Editing a nanobody against excinuclease ABC subunit C

The starting design is a nanobody that lies across strands and flanking helices of excinuclease ABC subunit C from Flavobacteriales. All the structures and binding outcomes here are computed from models of the pair, and none is measured.

Target sequence: MCYCYILYSKSLNKYYIGHSCENLQERLRRHLSAHNGFTSKVKDWIIVYTEKFCSKAQAYKREREIKAWKSKLKIQKLISEKNRIEHPDL

Starting nanobody: QVQLQESGGGLVQPGGSLRLSCAASGRILGPITSSWFRQAPGKEREFVATALLNDEEAFYADSVQGRFTVSRDNAKNTVYLQMNSLKPEDTAVYYCAIFALLPGGPLELYWGQGTQVTVSS

Predicted structure:
Amino acid sequence: MCYCYILYSKSLNKYYIGHSCENLQERLRRHLSAHNGFTSKVKDWIIVYTEKFCSKAQAYKREREIKAWKSKLKIQKLISEKNRIEHPDL
Amino acid sequence: QVQLQESGGGLVQPGGSLRLSCAASGRILGPITSSWFRQAPGKEREFVATALLNDEEAFYADSVQGRFTVSRDNAKNTVYLQMNSLKPEDTAVYYCAIFALLPGGPLELYWGQGTQVTVSS
């Protein structure tokens, strides 16, 4: 089982997109302990979105798709639509 | 405005159990992710558990896997952390966090104030 996942940091008000074929808590632990890279800047990352895939290639393709949007609003819309609301006008 | 209130902490002997609650006041359309973190004195805050409501999945830190369970009560707008087989190293202040969709569409992350859990013989 592989995932495309999104983390959110409130202190940065930013999203991070990644993929993993290992359990997500171990992947998150690595992000929080990293000394290099984007996620090493803060320690308040939380998981806000996952998508499951049968293969690493599919998860990586999805990660690249979402990263290519370069749009916080599109990421927010993706997260909102996956968690569909009973009251769209509210 | 939304506020989170944790409850259910306290003093318990090793091997005992506690259930923490995290209740949201105010209007949310739905929690997306419910997370628990903990911080012991002199240590960095660490991840404990996350529940992804839409996928009905949960992820746990290795140190609590098999002992802790996240759940929710939709009728009460409340998230729980059931903690079994408690050990002295589980002693910490436990915080809940909810990433939620609000009326009108914004996504927002809320943190609770924390509840003390003490495991001692």

Numbering runs sequentially along each chain, without an antibody scheme. In CDR1, I32 rests against target I79 and N83, while T33 hydrogen-bonds to the backbone of target I47. In CDR2, D55 and E57 form salt bridges with target K82 and K52, and F59 lies against target L24. In CDR3, F99 meets target Y8 and V48, L107 meets Q76 and I79, and L109 meets Y8, K10 and I46. Framework F37 and F47 touch target I46 and L28. Each step edits the working design, the best so far, and is compared with it.

Could you tell me whether S35→G + L101→I improves affinity? No, predicted affinity is steady. In CDR1, S35 only grazes target I46, and glycine makes no lasting contact. In CDR3, isoleucine settles against target Q76 and S80, where leucine only skimmed S80 and I85. The nanobody shifts, gaining CDR1 contacts while F37 leaves target I46, so gains and losses may cancel. Neither edit is kept.

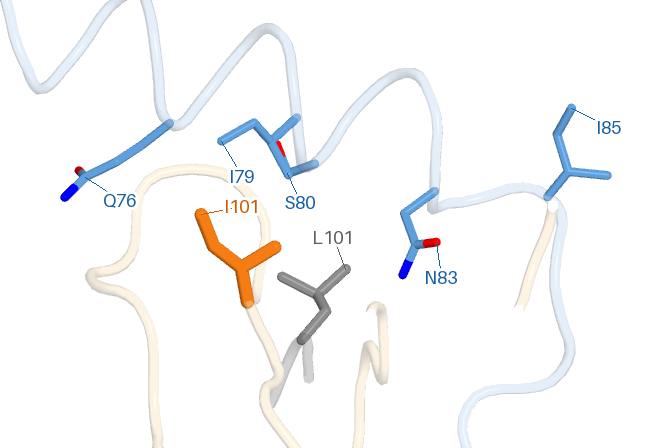
L101→I near target Q76, S80 and I85, with the old side chain gray, the new one orange and target residues blue. Only one of the repeated predictions is pictured each time, with dashes for its possible hydrogen bonds; the discussion ignores those that don't recur across predictions.

Following F99→V, how does the binder compare with the working design? It is predicted to bind worse. The CDR3 ring spans target Y8 and V48, whereas valine touches I46 and V48 and loses Y8. The binder moves, and L107 parts from target Q76. Valine is probably too short to fill this hydrophobic patch, and F99 stays.

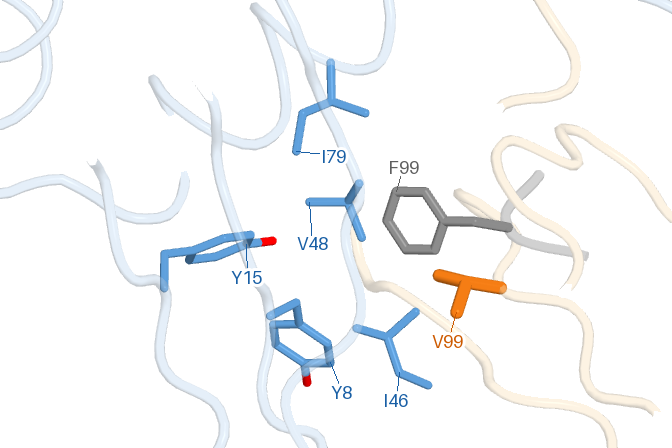
F99→V with target Y8, I46 and V48.

If we make T33→W + T50→H, do we lose affinity? Yes, predicted affinity falls sharply, and the model cannot place the binder reliably. T33 had bonded to the backbone of target I47, which the binder's T50, in CDR2, lightly touched. Two bulky rings may not fit against this strand, although either edit alone could be responsible. Both are discarded.

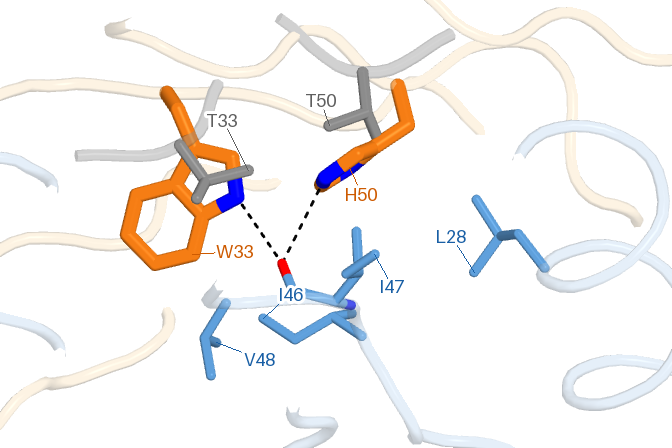
T33→W + T50→H beside target I46, I47 and V48.

Judge the N54→Y + L109→M variant: does binding drop? Yes, it is predicted to drop. N54 in CDR2 had hydrogen-bonded to the backbone of target K82, and L109 in CDR3 had lain against target Y8, K10 and I46. The variant has no dependable modelled arrangement, so contacts cannot tell us which edit matters. The working design is unchanged.

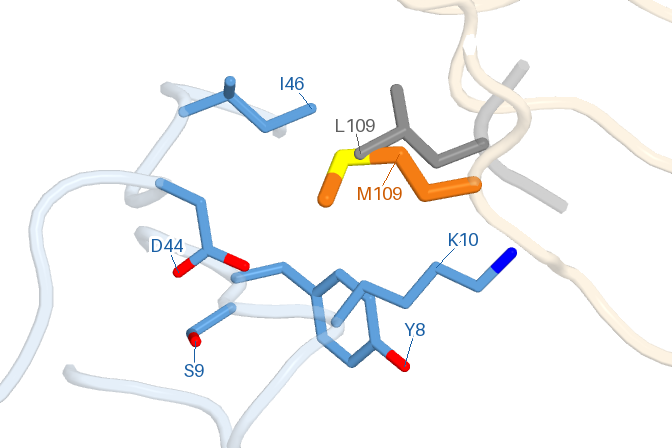
L109→M with target Y8, K10 and I46.

Up, down or flat: how does L29→I + L53→R + N54→A affect binding? Up, by prediction. In CDR2, arginine reaches target N83, where leucine had no regular partner. Alanine gives up the hydrogen bond to target K82 but sits against K82 and N83. In CDR1, position 29 loses its faint touch on target I85 and H87. A closer fit of CDR2 to this helix end may explain the gain, though no single edit can be credited. All three enter the working design.

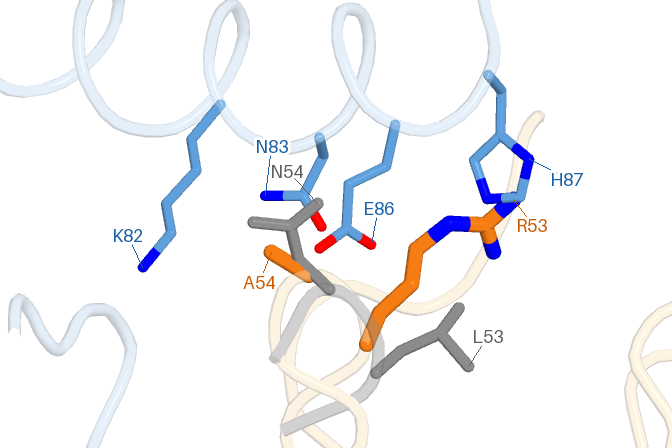
N54→A and L53→R near target K82, N83 and H87.

Should E57→D + F59→G go into an affinity-maturation round? No; the pair is predicted to undermine binding severely. The shorter aspartate keeps the salt bridge to target K52 but loses the hydrogen bond to Y3. Glycine removes the ring that covered target Y3 and L24, leaving only a brush with Q25. Uncovering that hydrophobic surface is a plausible cost, but these two CDR2 edits are not separated here.

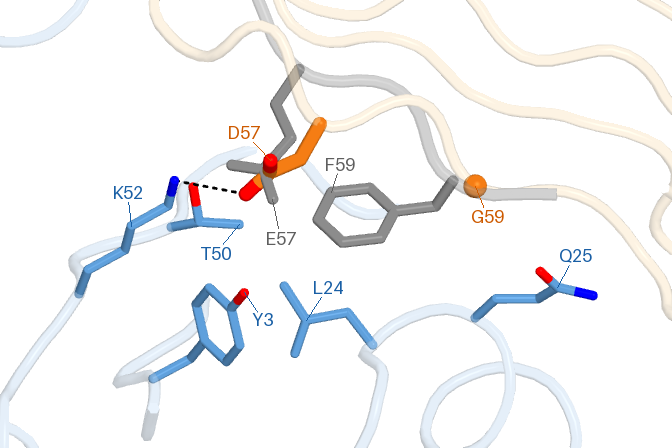
E57→D + F59→G with target Y3, L24, Q25 and K52.

Would you say that R53→K + L101→S improves affinity? No, computed affinity stays about level. Lysine keeps the positive charge but touches target N83 more lightly than arginine. Serine trades a marginal contact with target S80 for one with I85, and the backbone of L107 gains a hydrogen bond to target Q76. Both positions seem tolerant of these changes, and the working design stands.

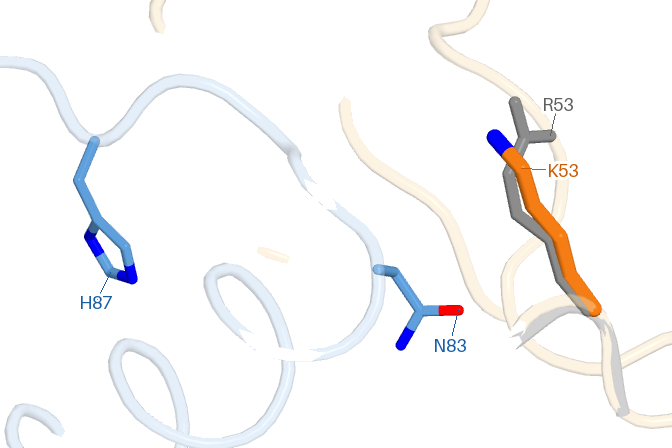
R53→K near target N83 and H87.

After I32→N + R53→L, how does the binder compare with the working design? Its predicted binding is weaker. Asparagine still touches target I79 and N83, but puts a polar amide against the nonpolar I79. Leucine leaves target N83 for H87, where its backbone makes a hydrogen bond. Poorer chemical matching at either position could explain the loss, and both edits are dropped.

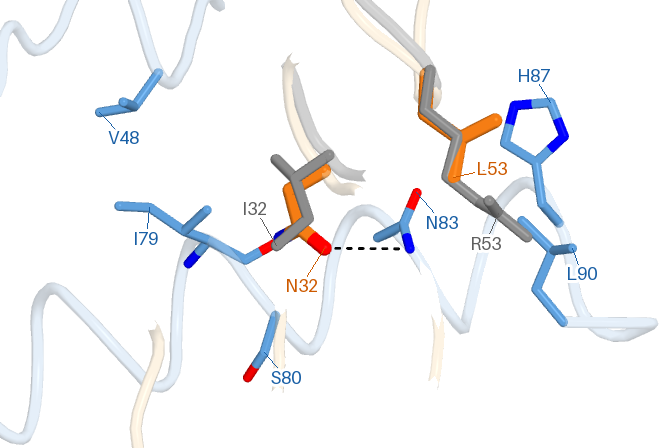
I32→N + R53→L with target I79, N83 and H87.

If we make F59→S, do we lose affinity? Yes, the model predicts a large fall. Serine touches target Q25 but abandons Y3 and L24. Elsewhere in CDR2, D55 and E57 lose their salt bridges to target K82 and K52. This edit stands alone, which suggests that the ring both covers a hydrophobic patch and steadies the loop. F59 is retained.

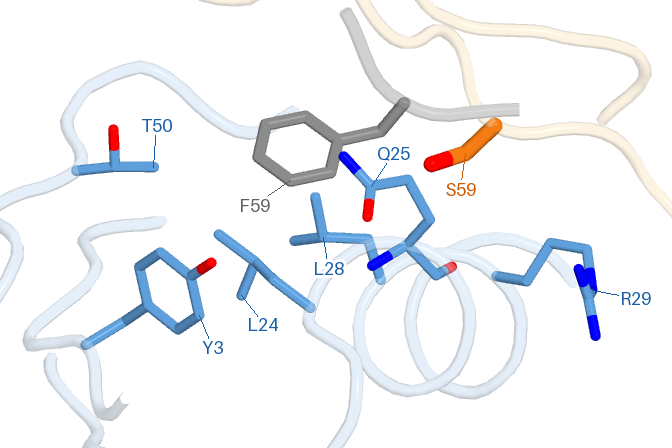
F59→S with target Y3, L24 and Q25.

Judge the I32→H variant: does binding drop? Yes, it drops in the model. Histidine fails to hold isoleucine's contacts with target I79 and N83, and neighbouring T33 loses its hydrogen bond to the backbone of target I47. A compact, branched hydrocarbon seems to seat CDR1 better than a flat, polar ring. I32 remains.

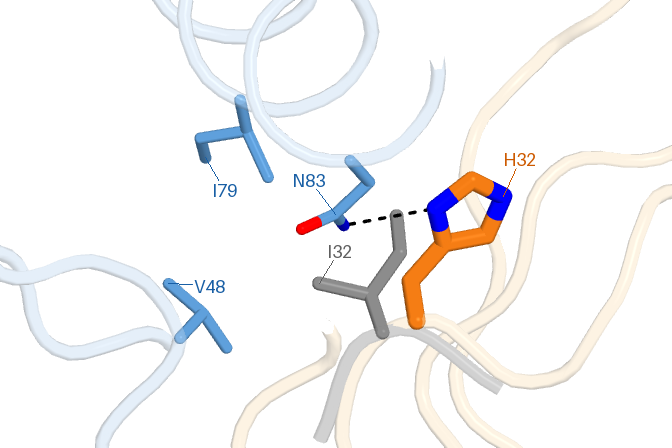
I32→H with target V48, I79 and N83.

Does I32→M + F99→L send binding up, down or leave it flat? Down, as computed. Methionine keeps target N83 but loses I79, and T33 again loses its bond to target I47. F99 by now touches target Y8, Y15, V48 and I79, of which leucine retains only V48. Both replacements are hydrophobic, so shape probably matters too, though their effects cannot be separated. Neither is adopted.

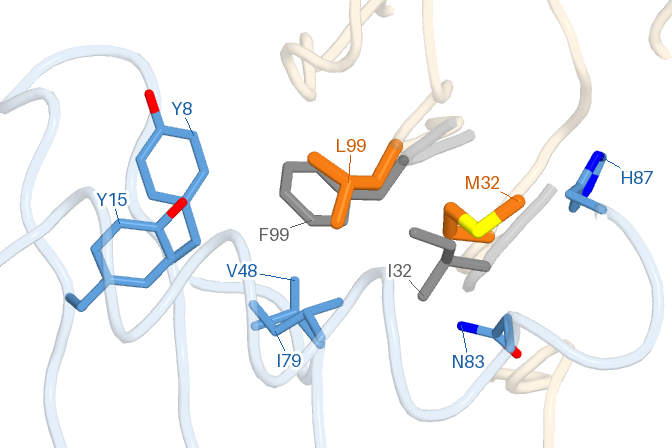
I32→M + F99→L with target Y8, Y15, V48, I79 and N83.

Should L109→T go into an affinity-maturation round? Yes; it is predicted to boost binding. Threonine keeps the contacts with target Y8 and I46 and the backbone hydrogen bond to K10, but no longer leans on K10. Next door, E108 gains a salt bridge to that lysine, while L101 reaches target H87 and L107 leaves I79. A smaller, more polar side chain may suit this spot beside a charged residue. T109 joins the working design.

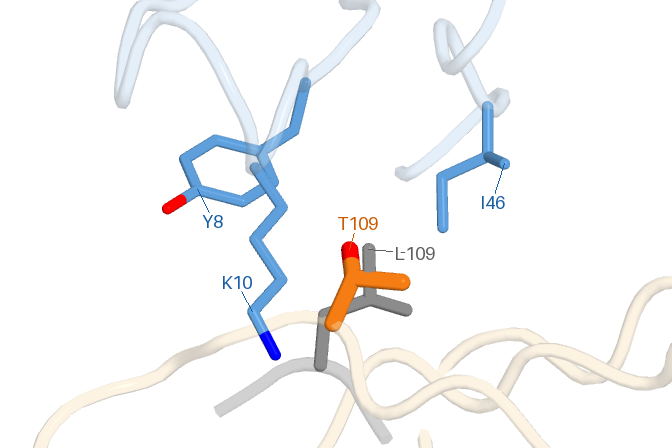
L109→T with target Y8, K10 and I46.

Can you tell me whether A58→T + G105→R improves affinity? Yes, predicted affinity improves. Position 58 in CDR2 has no lasting target contact before or after, and the new CDR3 arginine only brushes target H87. E57 replaces D55 as the hydrogen-bond partner of target T50, and E108 exchanges its salt bridge to target K10 for contact with Y8. These contacts do not clearly explain the gain. Both edits are carried forward.

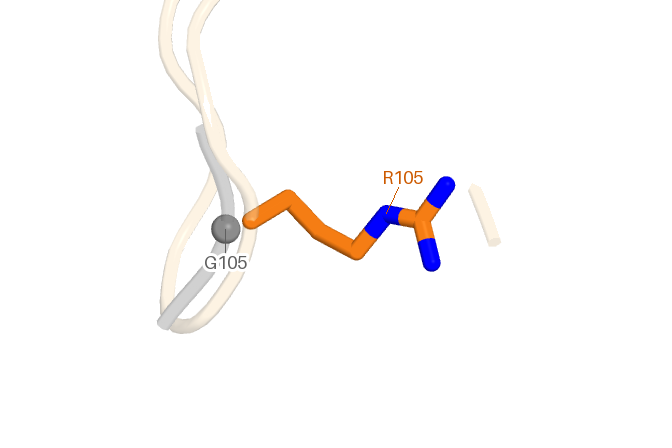
G105→R, with no target residue near enough to be drawn.

Following F99→Y + T109→L, how does the binder compare with the working design? It is expected to bind worse. Tyrosine hydrogen-bonds to target Y15 and adds contact with I46 and I79. Leucine leans on target K10 again, and E108 comes away from target Y8. Undoing the favorable L109→T could account for the loss, so tyrosine's own effect is unclear. F99 and T109 stay.

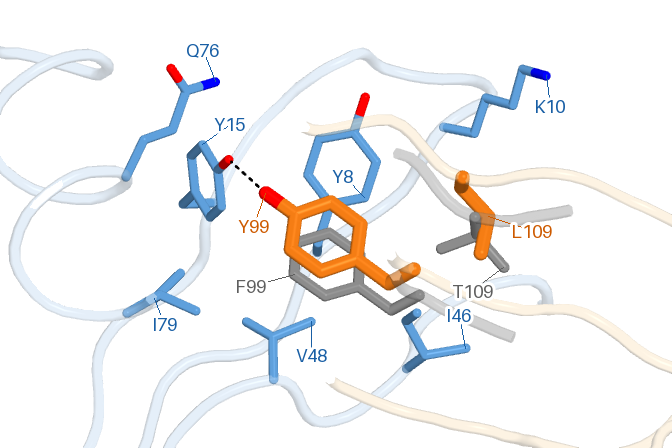
F99→Y + T109→L with target Y8, K10, Y15, I46 and I79.

If we make L107→Q, do we lose affinity? Yes, modelled affinity falls. Leucine rests on target Q76, while glutamine also reaches I79 and hydrogen-bonds to S80 and the backbone of Q76. Elsewhere in CDR3, however, F99 loses target Y15, L101 loses H87 and E108 trades Y8 for K10. The new bonds may not repay the cost of taking an amide out of water and rearranging the loop. L107 is kept.

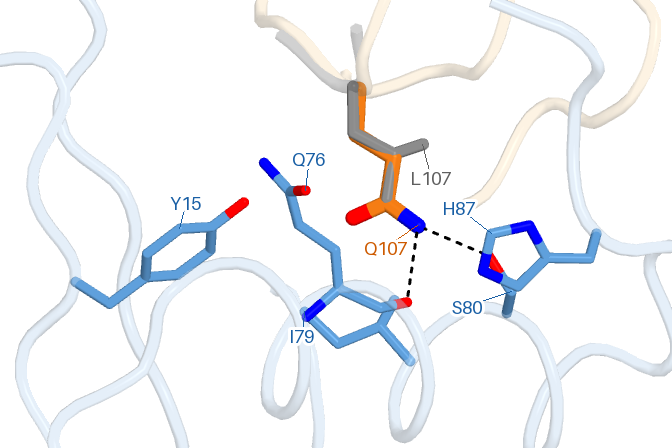
L107→Q with target Q76, I79 and S80.

Judge the F59→L + F99→L variant: does binding drop? Yes, predicted binding drops steeply, and no reliable placement emerges. F59 had covered target L24, and F99 had met target Y8, Y15 and V48. Leucine preserves hydrophobic character but lacks the broad face of a ring. The result fits the earlier losses at both positions without showing which weighs more, and both edits are set aside.

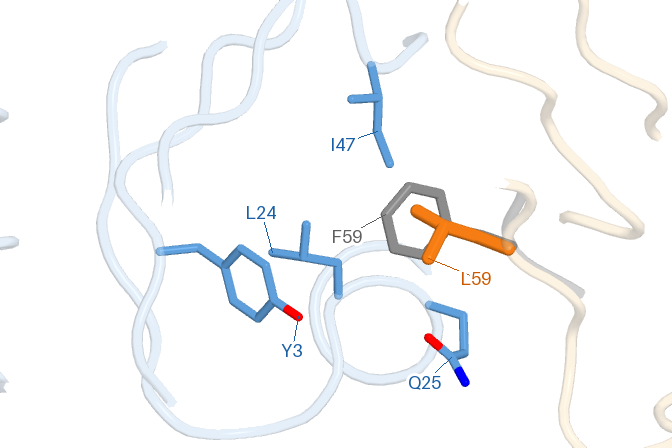
F59→L with target Y3, L24 and Q25.

Up, down or flat: what does F99→Y + L101→Q + T109→L do to binding? Down, according to the model. Tyrosine again bonds to target Y15 and leucine returns to target K10, while glutamine gives up the contact L101 made with target H87. The other two edits already lost ground without glutamine, so it offers no rescue but cannot be singled out. None is kept.

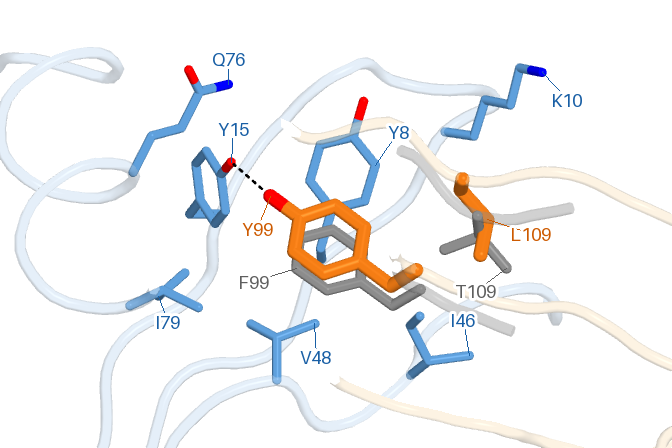
F99→Y and T109→L with target Y8, K10, Y15 and I46.

The best design overall carries L29→I + L53→R + N54→A + A58→T + G105→R + L109→T. It is predicted to bind far better than the starting nanobody, with a confidently modelled interface.

Final nanobody: QVQLQESGGGLVQPGGSLRLSCAASGRIIGPITSSWFRQAPGKEREFVATALRADEETFYADSVQGRFTVSRDNAKNTVYLQMNSLKPEDTAVYYCAIFALLPGRPLETYWGQGTQVTVSS

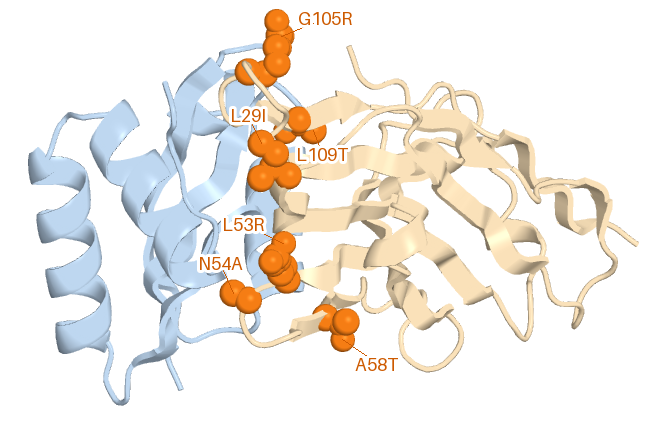
The whole final complex, with the target pale blue, the binder pale orange and side chains that differ from the start as orange spheres.

For this target, the predictions favor well-shaped hydrophobic side chains at the core: phenylalanine at binder position 59 against target L24, phenylalanine at 99 against Y8, Y15 and V48, isoleucine at 32 against I79 and N83, and leucine at 107 against Q76. They favor threonine over leucine at 109, beside target Y8, K10 and I46. The best model also keeps T33 bonded to the backbone of target I47, and acidic D55 and E57 paired with target K82 and K52, though none of these was tested alone. R53 and A54 fit against the helix end at target K82 and N83, with support only as part of a group, and position 101 appears more forgiving.

The predictions argue against shrinking either phenylalanine, putting polar side chains at 32 or 107, or placing bulky rings at 33 and 50 together. They also give no reason to chase extra hydrogen bonds at the expense of the hydrophobic fit around them.